An isoleucine on a helix of the target, the lysozyme inhibitor LprI-like N-terminal domain-containing protein from Pantoea, is where the binding loops (CDRs) of the starting nanobody converge. Every structure and outcome here comes from computational prediction rather than measurement, so real binding may differ.

Target sequence: MKKGIIVFLFFGVLQNYANAQDVCGKAVNDGEVFSCFNSAKQAAEKTLNEEYIAAKNRIAAEYSASPADLQSYTSTLTESQRGWLKYRDGQCNLESFMAEKGTVTYDTLKDKCVARVDLERVEQLKAIPYE

Starting nanobody: QVKLEESGGGLVQAGGSLRLSCAASGSTSRIIAMGWFRQAPGKEREFVADILWSSDKTYYADSVKGRFTIYRDNYKNTVYLQMNSLKPEDTAVYYCNAVLSLTFEEYWGQGTQVTVSS

Predicted structure:
Amino acid sequence: MKKGIIVFLFFGVLQNYANAQDVCGKAVNDGEVFSCFNSAKQAAEKTLNEEYIAAKNRIAAEYSASPADLQSYTSTLTESQRGWLKYRDGQCNLESFMAEKGTVTYDTLKDKCVARVDLERVEQLKAIPYE
Amino acid sequence: QVKLEESGGGLVQAGGSLRLSCAASGSTSRIIAMGWFRQAPGKEREFVADILWSSDKTYYADSVKGRFTIYRDNYKNTVYLQMNSLKPEDTAVYYCNAVLSLTFEEYWGQGTQVTVSS
């Protein structure tokens, strides 16, 4: 009874453990923390790139009969993505500001921030195109 | 910077087939997707197909689904468009496109003419 629920809760716990801030809690030194967040950043970057292309493809499907709207919507997405990149750079500079540049701590804070902000943007991209 | 070279266009009878190729050169390590668009005379450019570089996942416009296949060479930065059961309405200039990571900038080829006669 509880063991079947435990298997289901185990999958639920894995979903809950996917919170980017908690993902690296098992690391026991600065090198392991850096490696963990660097890996999280690389995975988030891959997911971001894939969802951006998927969003462009959904726009193309939705506006296939309206080429001018397709072109305009796609242009707007590109402008939005580039503006978001500027936001991400500034935000992650703020989150790493107090760490000394060139240190493992600085790089870890940057990667942790990029991973989180990337995954937040992925959720926004999944909603595109809007009705 | 990325340079795209298309080839394989030409004249073909309705019901026939063509294979387009697009070779990417230059700073290709940042490519996240490559694909094809087309533009017929007097019409807007339209999406045809693309392929994600990391997973080989493919997407097709409804007008070509089931007739066109996009794929890539495992050892080259080259994408192919196999076009089967061609129709006169497939007549267009076909453009290769690449999207890069980090800046999401896009590069375009010069285009290759595909003409489908009735």
């Amino acid at each position: 009874m509880k063991k079947g629920i435990i298997v289901f809760l185990f999958f639920g716990v894995l979903q809950n453990y996917a919170n980017a801030q908690d993902v690296c809690g098992k690391a026991v030194n600065d090198g392991e923390v850096f490696s963990c967040f660097n890996s999280a950043k690389q995975a988030a970057e891959k997911t971001l790139n894939e969802e951006y292309i998927a969003a462009k493809n959904r726009i193309a499907a939705e506006y296939s009969a309206s080429p001018a709207d397709l072109q305009s919507y796609t242009s707007t997405l590109t402008e939005s993505q580039r503006g978001w990149l500027k936001y991400r750079d500034g935000q992650c500079n703020l989150e790493s500001f107090m760490a000394e540049k060139g240190t493992v701590t600085y790089d870890t804070l940057k990667d942790k921030c990029v991973a989180r902000v990337d995954l937040e943007r992925v959720e926004q991209l999944k909603a595109i195109p809007y009705e | 910077q990325v340079k795209l070279e298309e080839s394989g266009g030409g004249l073909v009878q309705a019901g026939g087939s063509l294979r387009l190729s697009c070779a990417a050169s230059g700073s290709t390590s940042r490519i996240i997707a490559m694909g094809w668009f087309r533009q017929a005379p007097g019409k807007e450019r339209e999406f045809v197909a693309d392929i994600l570089w990391s997973s080989d996942k493919t997407y097709y416009a409804d007008s070509v689904k089931g007739r066109f296949t996009i794929y890539r060479d495992n050892y080259k930065n080259t994408v192919y468009l196999q076009m089967n059961s061609l129709k006169p309405e497939d007549t267009a200039v076909y453009y290769c496109n690449a999207v890069l990571s980090l800046t999401f900038e896009e590069y375009w080829g010069q285009g290759t003419q595909v003409t489908v006669s009735s």

Numbering runs sequentially along each chain, not by an antibody scheme. That isoleucine is target Ile53, and binder Ile32, Ala33, Leu52 and Val99 rest against it. Each round edits the running best, and only edits that improve on it carry forward.

## Round 1

Problem: What happens when I32V trims a side chain in CDR1 while V99Y enlarges one in CDR3?

Solution: The result is a large predicted loss. Both original residues lie against target Ile53, with Ile32 also meeting Asn49, but the variant cannot be placed reliably. Tyrosine may crowd the helix, although either edit could be responsible.

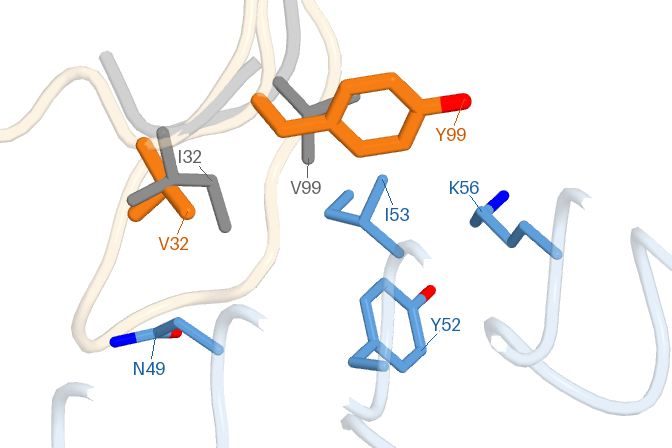
V99Y/I32V is shown with old side chains in gray, new ones in orange, and target Asn49, Tyr52, Ile53 and Lys56 in blue. Each close-up shows one of several predicted models, with close polar atoms joined by dashes; some don't hold up in repeat predictions, and the text doesn't count them.

## Round 2

Problem: How does R30S/L102K fare, removing a positive charge from CDR1 and adding one to CDR3?

Solution: It is predicted to improve binding and becomes the running best. Position 30 makes no lasting contact either way. Leu102 grazes target Glu45 and Leu85, and Lys102 only Leu85. Lysine might suit the nearby acid, but the contacts do not explain the gain.

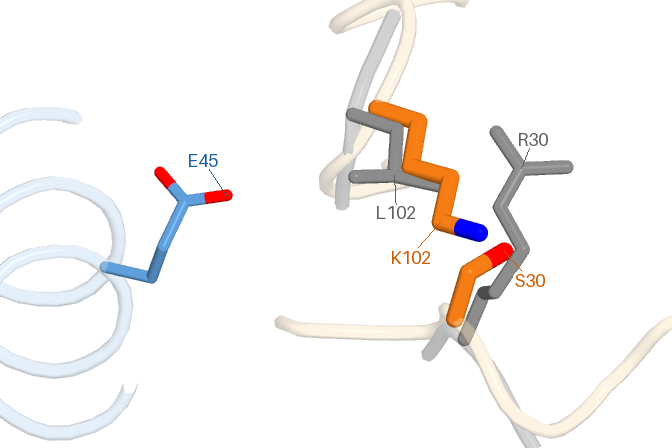
L102K/R30S is shown with target Glu45.

## Round 3

Problem: What does an aromatic ring in CDR2, introduced by L52F, do?

Solution: It is predicted to impair binding severely. Leu52 sits against target Glu50 and Ile53, whereas phenylalanine leaves no convincing arrangement of the complex. Both residues are hydrophobic, so the ring's size or shape is the likely obstacle.

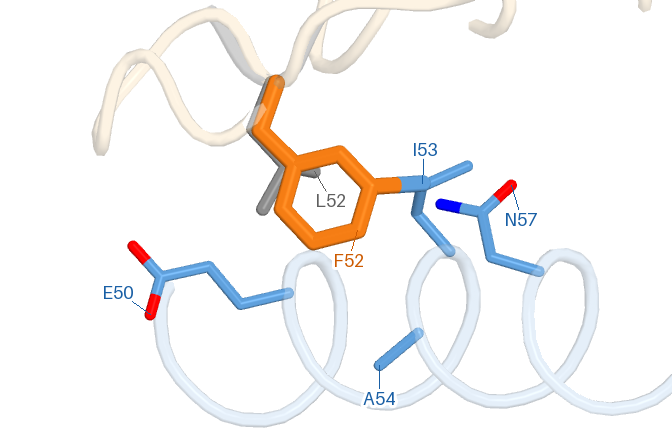
L52F appears with target Glu50, Ile53, Ala54 and Asn57.

## Round 4

Problem: What follows when S55G removes a side chain from CDR2?

Solution: The predicted effect is neutral, so Ser55 stays. Neither residue holds a contact with the target. Elsewhere, binder Glu44 picks up target Ala68, without evident benefit.

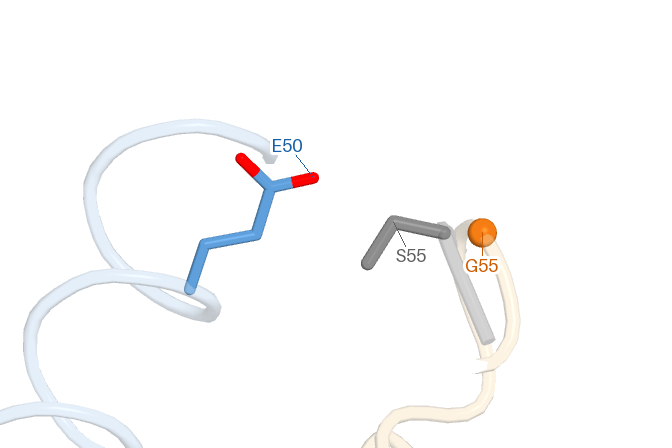
S55G is drawn with target Glu50.

## Round 5

Problem: How does the same exchange play out in CDR3, as S101G?

Solution: This is a predicted gain, and it carries forward. Serine and glycine both merely brush target Asn49, so the contacts offer no explanation. Glycine's backbone freedom may let the loop settle more comfortably.

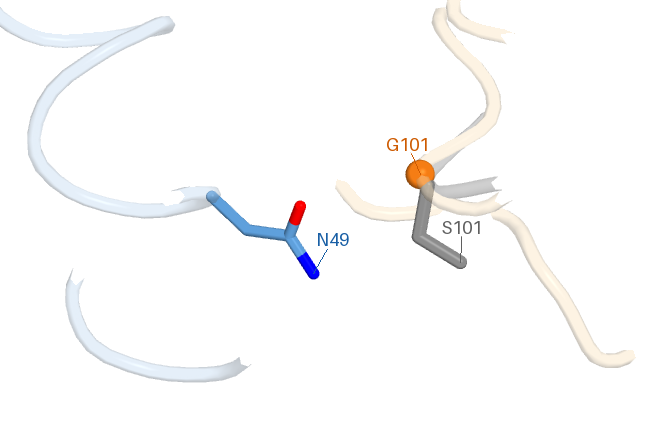
S101G is shown with target Asn49.

## Round 6

Problem: What comes of T103N/E106G, which puts an amide and a glycine into CDR3?

Solution: The pair is computed to be strongly unfavorable. Thr103's backbone hydrogen bond to target Arg82 disappears, as does Glu106's salt bridge to target Lys56, and neither replacement engages. The binder shifts, and its Asp50 loses a hydrogen bond to target Asn57. The lost CDR3 links probably help hold its position.

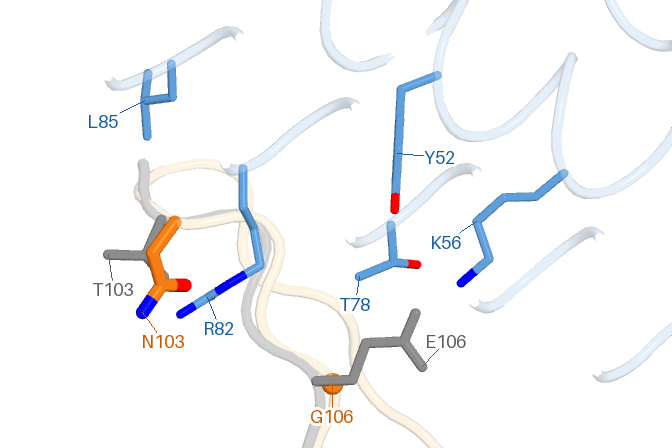
E106G/T103N appears with target Tyr52, Lys56, Thr78, Arg82 and Leu85.

## Round 7

Problem: How does the design respond when V99F/E106Y adds aromatic rings to CDR3?

Solution: The predicted effect is sharply negative. Val99's contact with target Ile53 and Glu106's pairing with target Lys56 give way to an uncertain placement. Bulk at 99, lost charge at 106, or both could be the cause.

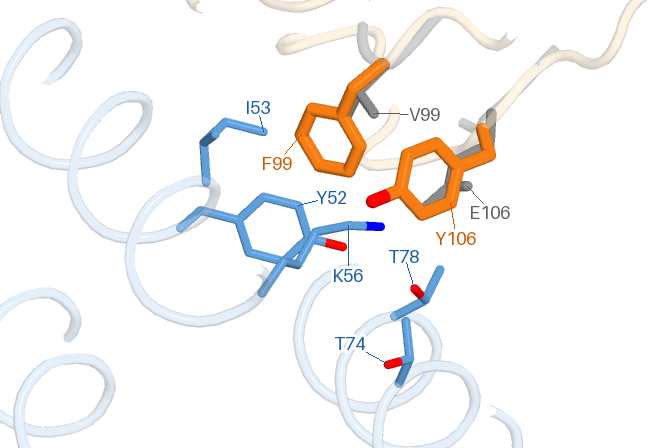
V99F/E106Y is laid onto the earlier design's pose, with target Tyr52, Ile53, Lys56, Thr74 and Thr78.

## Round 8

Problem: What is the effect of S54L/V99L, placing leucine in both CDR2 and CDR3?

Solution: It is predicted to diminish binding greatly. In the running best, Ser54 hydrogen bonds to target Glu50 and Val99 meets target Ile53; the variant has no dependable fit. Leucine cannot replace serine's hydroxyl, and even modest growth at 99 may be too much.

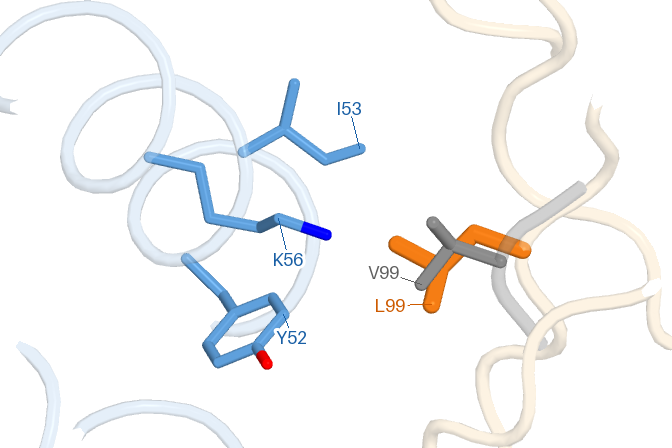
V99L is drawn with target Tyr52, Ile53 and Lys56.

## Round 9

Problem: Where does Y59R/G101V lead, with a new charge in CDR2 and a branched residue in CDR3?

Solution: A large predicted loss follows. Tyr59 rests on target Asn57 and Gly101 skims target Asn49, but the edited binder finds no clear docking position. Valine could restrict the loop, though arginine's part cannot be separated out.

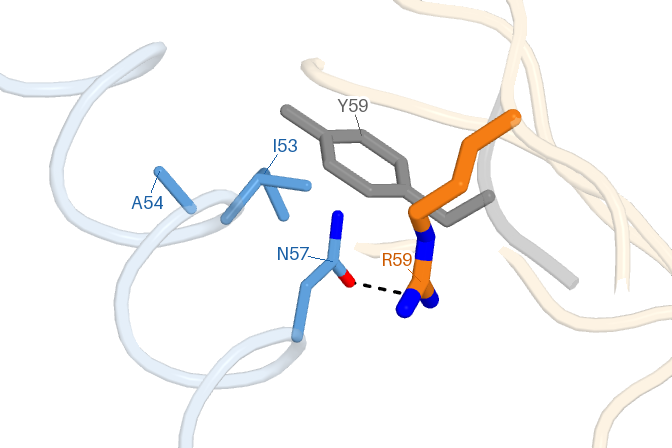
Y59R is shown with target Ile53, Ala54 and Asn57.

## Round 10

Problem: What happens when T103V/F104L makes neighboring CDR3 residues aliphatic?

Solution: The edits are predicted to impair binding. Val103 only grazes target Arg82 and Leu85, and the backbone hydrogen bond to Arg82 passes from position 103 to Leu104. That leucine keeps phenylalanine's contacts with target Tyr52 and Gln81 and adds Arg82 and Leu85. Binder Ser55 gains a bond to target Glu50, while binder Phe47 leaves target Ala60. These mixed changes do not clearly explain the loss.

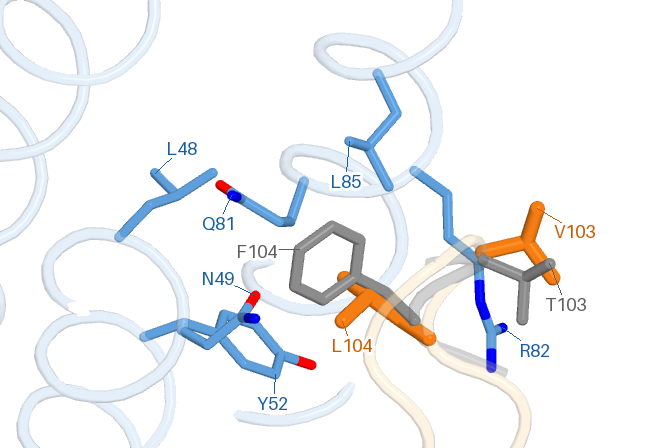
F104L/T103V appears with target Leu48, Asn49, Tyr52, Gln81, Arg82 and Leu85.

## Round 11

Problem: How does D50R/V99S fare, reversing a CDR2 charge and putting a small polar residue into CDR3?

Solution: It is predicted to boost binding, and both edits are kept. Arg50 hydrogen bonds to target Asn57, as aspartate does, and also lies against Lys56. Ser99 trades valine's contact with target Ile53 for a hydrogen bond to Lys56. Binder Glu44, Glu46 and Tyr59 gain contacts with target Ala68, Pro67 and Ala61, respectively. Lysine's long stem and charged tip may suit both newcomers, but neither edit is tested alone.

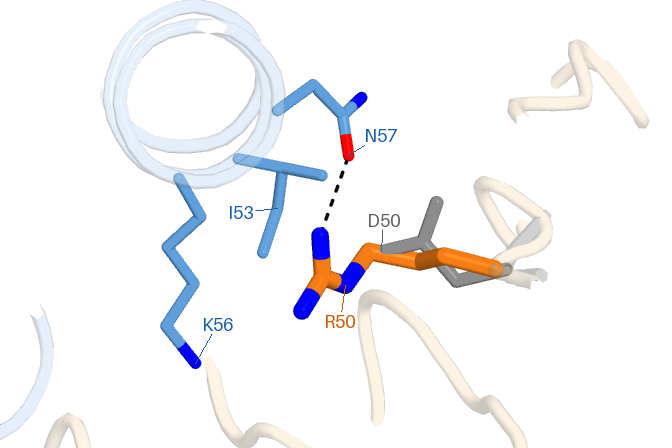
D50R is drawn with target Ile53, Lys56 and Asn57.

## Round 12

Problem: What does K102F bring by exchanging a CDR3 charge for a ring?

Solution: The predicted effect is negative. Lys102 only brushes target Leu85, whereas Phe102 leans on target Glu45 and makes a backbone hydrogen bond to Asn49. Binder Phe47 also reaches target Leu70. However, binder Tyr59 loses target Ala61, and Arg50's packing on target Lys56 becomes a close approach of like charges. These distant costs may outweigh the new contacts.

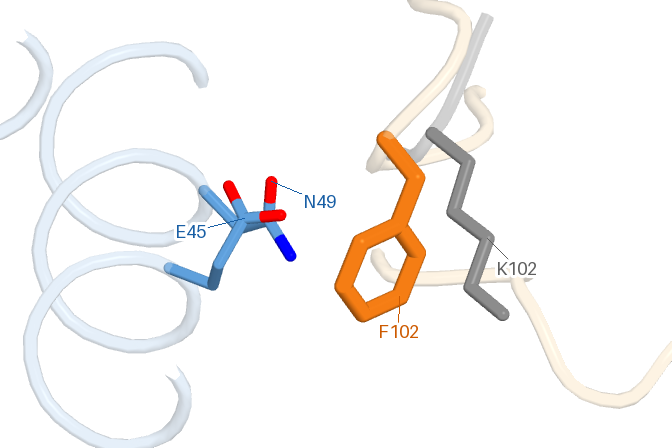
K102F is shown with target Glu45 and Asn49.

## Round 13

Problem: What results when Y59E/F104R replaces aromatics in CDR2 and CDR3 with charged residues?

Solution: This is computed to be highly unfavorable. The binder docks differently, giving up Tyr59's contacts with target Asn57 and Ala61 and Phe104's with target Leu48, Tyr52 and Gln81. Arg104 makes a backbone hydrogen bond to target Thr105, but both replacements meet like charges: Glu59 near target Asp107, and Arg104 near target Lys112. Losing the aromatic packing plausibly unseats the binder.

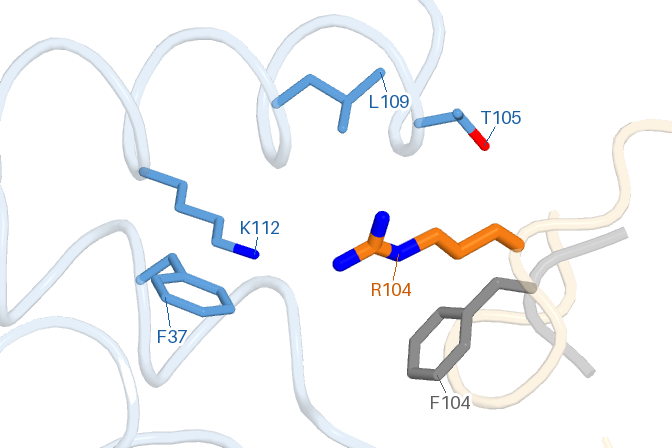
F104R is shown with the old binder laid onto the new pose, alongside target Phe37, Thr105, Leu109 and Lys112.

## Round 14

Problem: How does the design respond to smaller CDR2 side chains, through L52A/Y59Q?

Solution: The pair yields a predicted gain and becomes the running best. Ala52 retains only a trace of leucine's contact with target Ile53. Gln59 stays on target Asn57 and meets Ala60 instead of Ala61. In the framework, Phe47 reaches target Leu70 and Asp62 hydrogen bonds to target Ser64, while Glu44 and Glu46 let go. Thr103's bond to target Arg82 is also lost. Reduced bulk may allow a better seating.

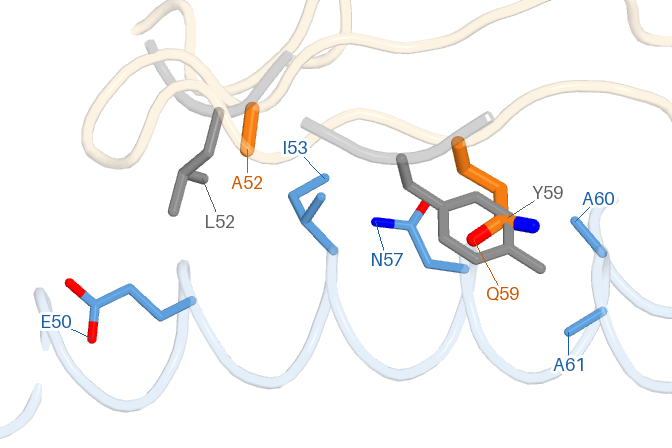
Y59Q/L52A appears with target Glu50, Ile53, Asn57, Ala60 and Ala61.

## Round 15

Problem: What follows from Q59S/E106N, which shortens polar side chains in CDR2 and CDR3?

Solution: It is predicted to diminish binding sharply. Gln59 lies against target Asn57 and Ala60, while Glu106 pairs with target Lys56 and touches Thr78. With the replacements, no trustworthy complex emerges. Shorter reach and the missing negative charge are both plausible causes.

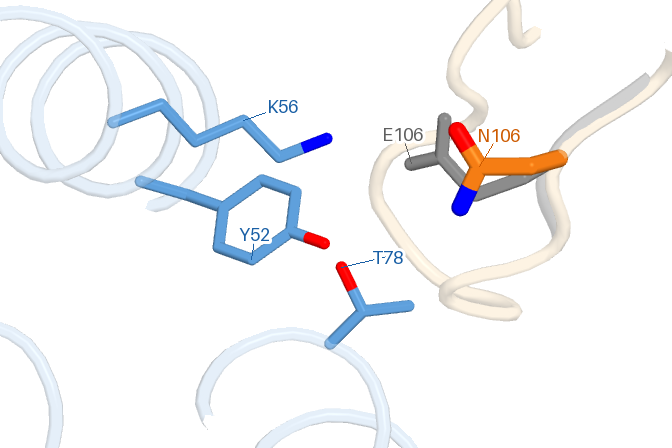
E106N is shown with the variant laid onto the earlier design's pose, beside target Tyr52, Lys56 and Thr78.

## What the predictions favor

The overall best comes from round 14. It carries R30S/D50R/L52A/Y59Q/V99S/S101G/L102K, a large predicted gain over the start, and its interface is modelled with confidence.

Final nanobody: QVKLEESGGGLVQAGGSLRLSCAASGSTSSIIAMGWFRQAPGKEREFVARIAWSSDKTQYADSVKGRFTIYRDNYKNTVYLQMNSLKPEDTAVYYCNASLGKTFEEYWGQGTQVTVSS

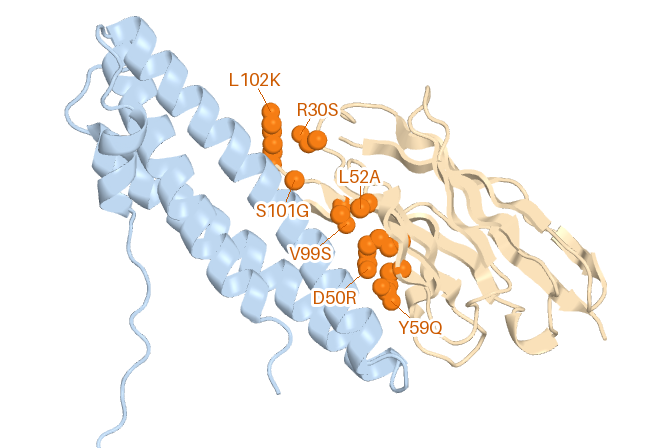
The whole final complex shows the target in pale blue and the binder in pale orange, with side chains that differ from the start as orange spheres.

The predictions favor a binder that surrounds target Lys56 with an acid at 106, a small hydrogen-bonding residue at 99, and an arginine at 50 that also bonds to target Asn57. Binder Ile32 and Ala33 cover target Ile53, while the ring of Phe104 lies against target Leu48, Tyr52, Gln81 and Leu85. A neutral Gln59 and framework Phe47 and Asp62 extend the interface across target Ala60, Ser64 and Leu70. At the lightly contacting positions, the preferred residues are alanine at 52, glycine at 101 and lysine at 102.

The clearest thing to avoid is phenylalanine at 52 or 102, each tested alone. Paired edits also argue, less directly, against enlarging 99, charging 59, replacing Phe104 or removing the acid at 106.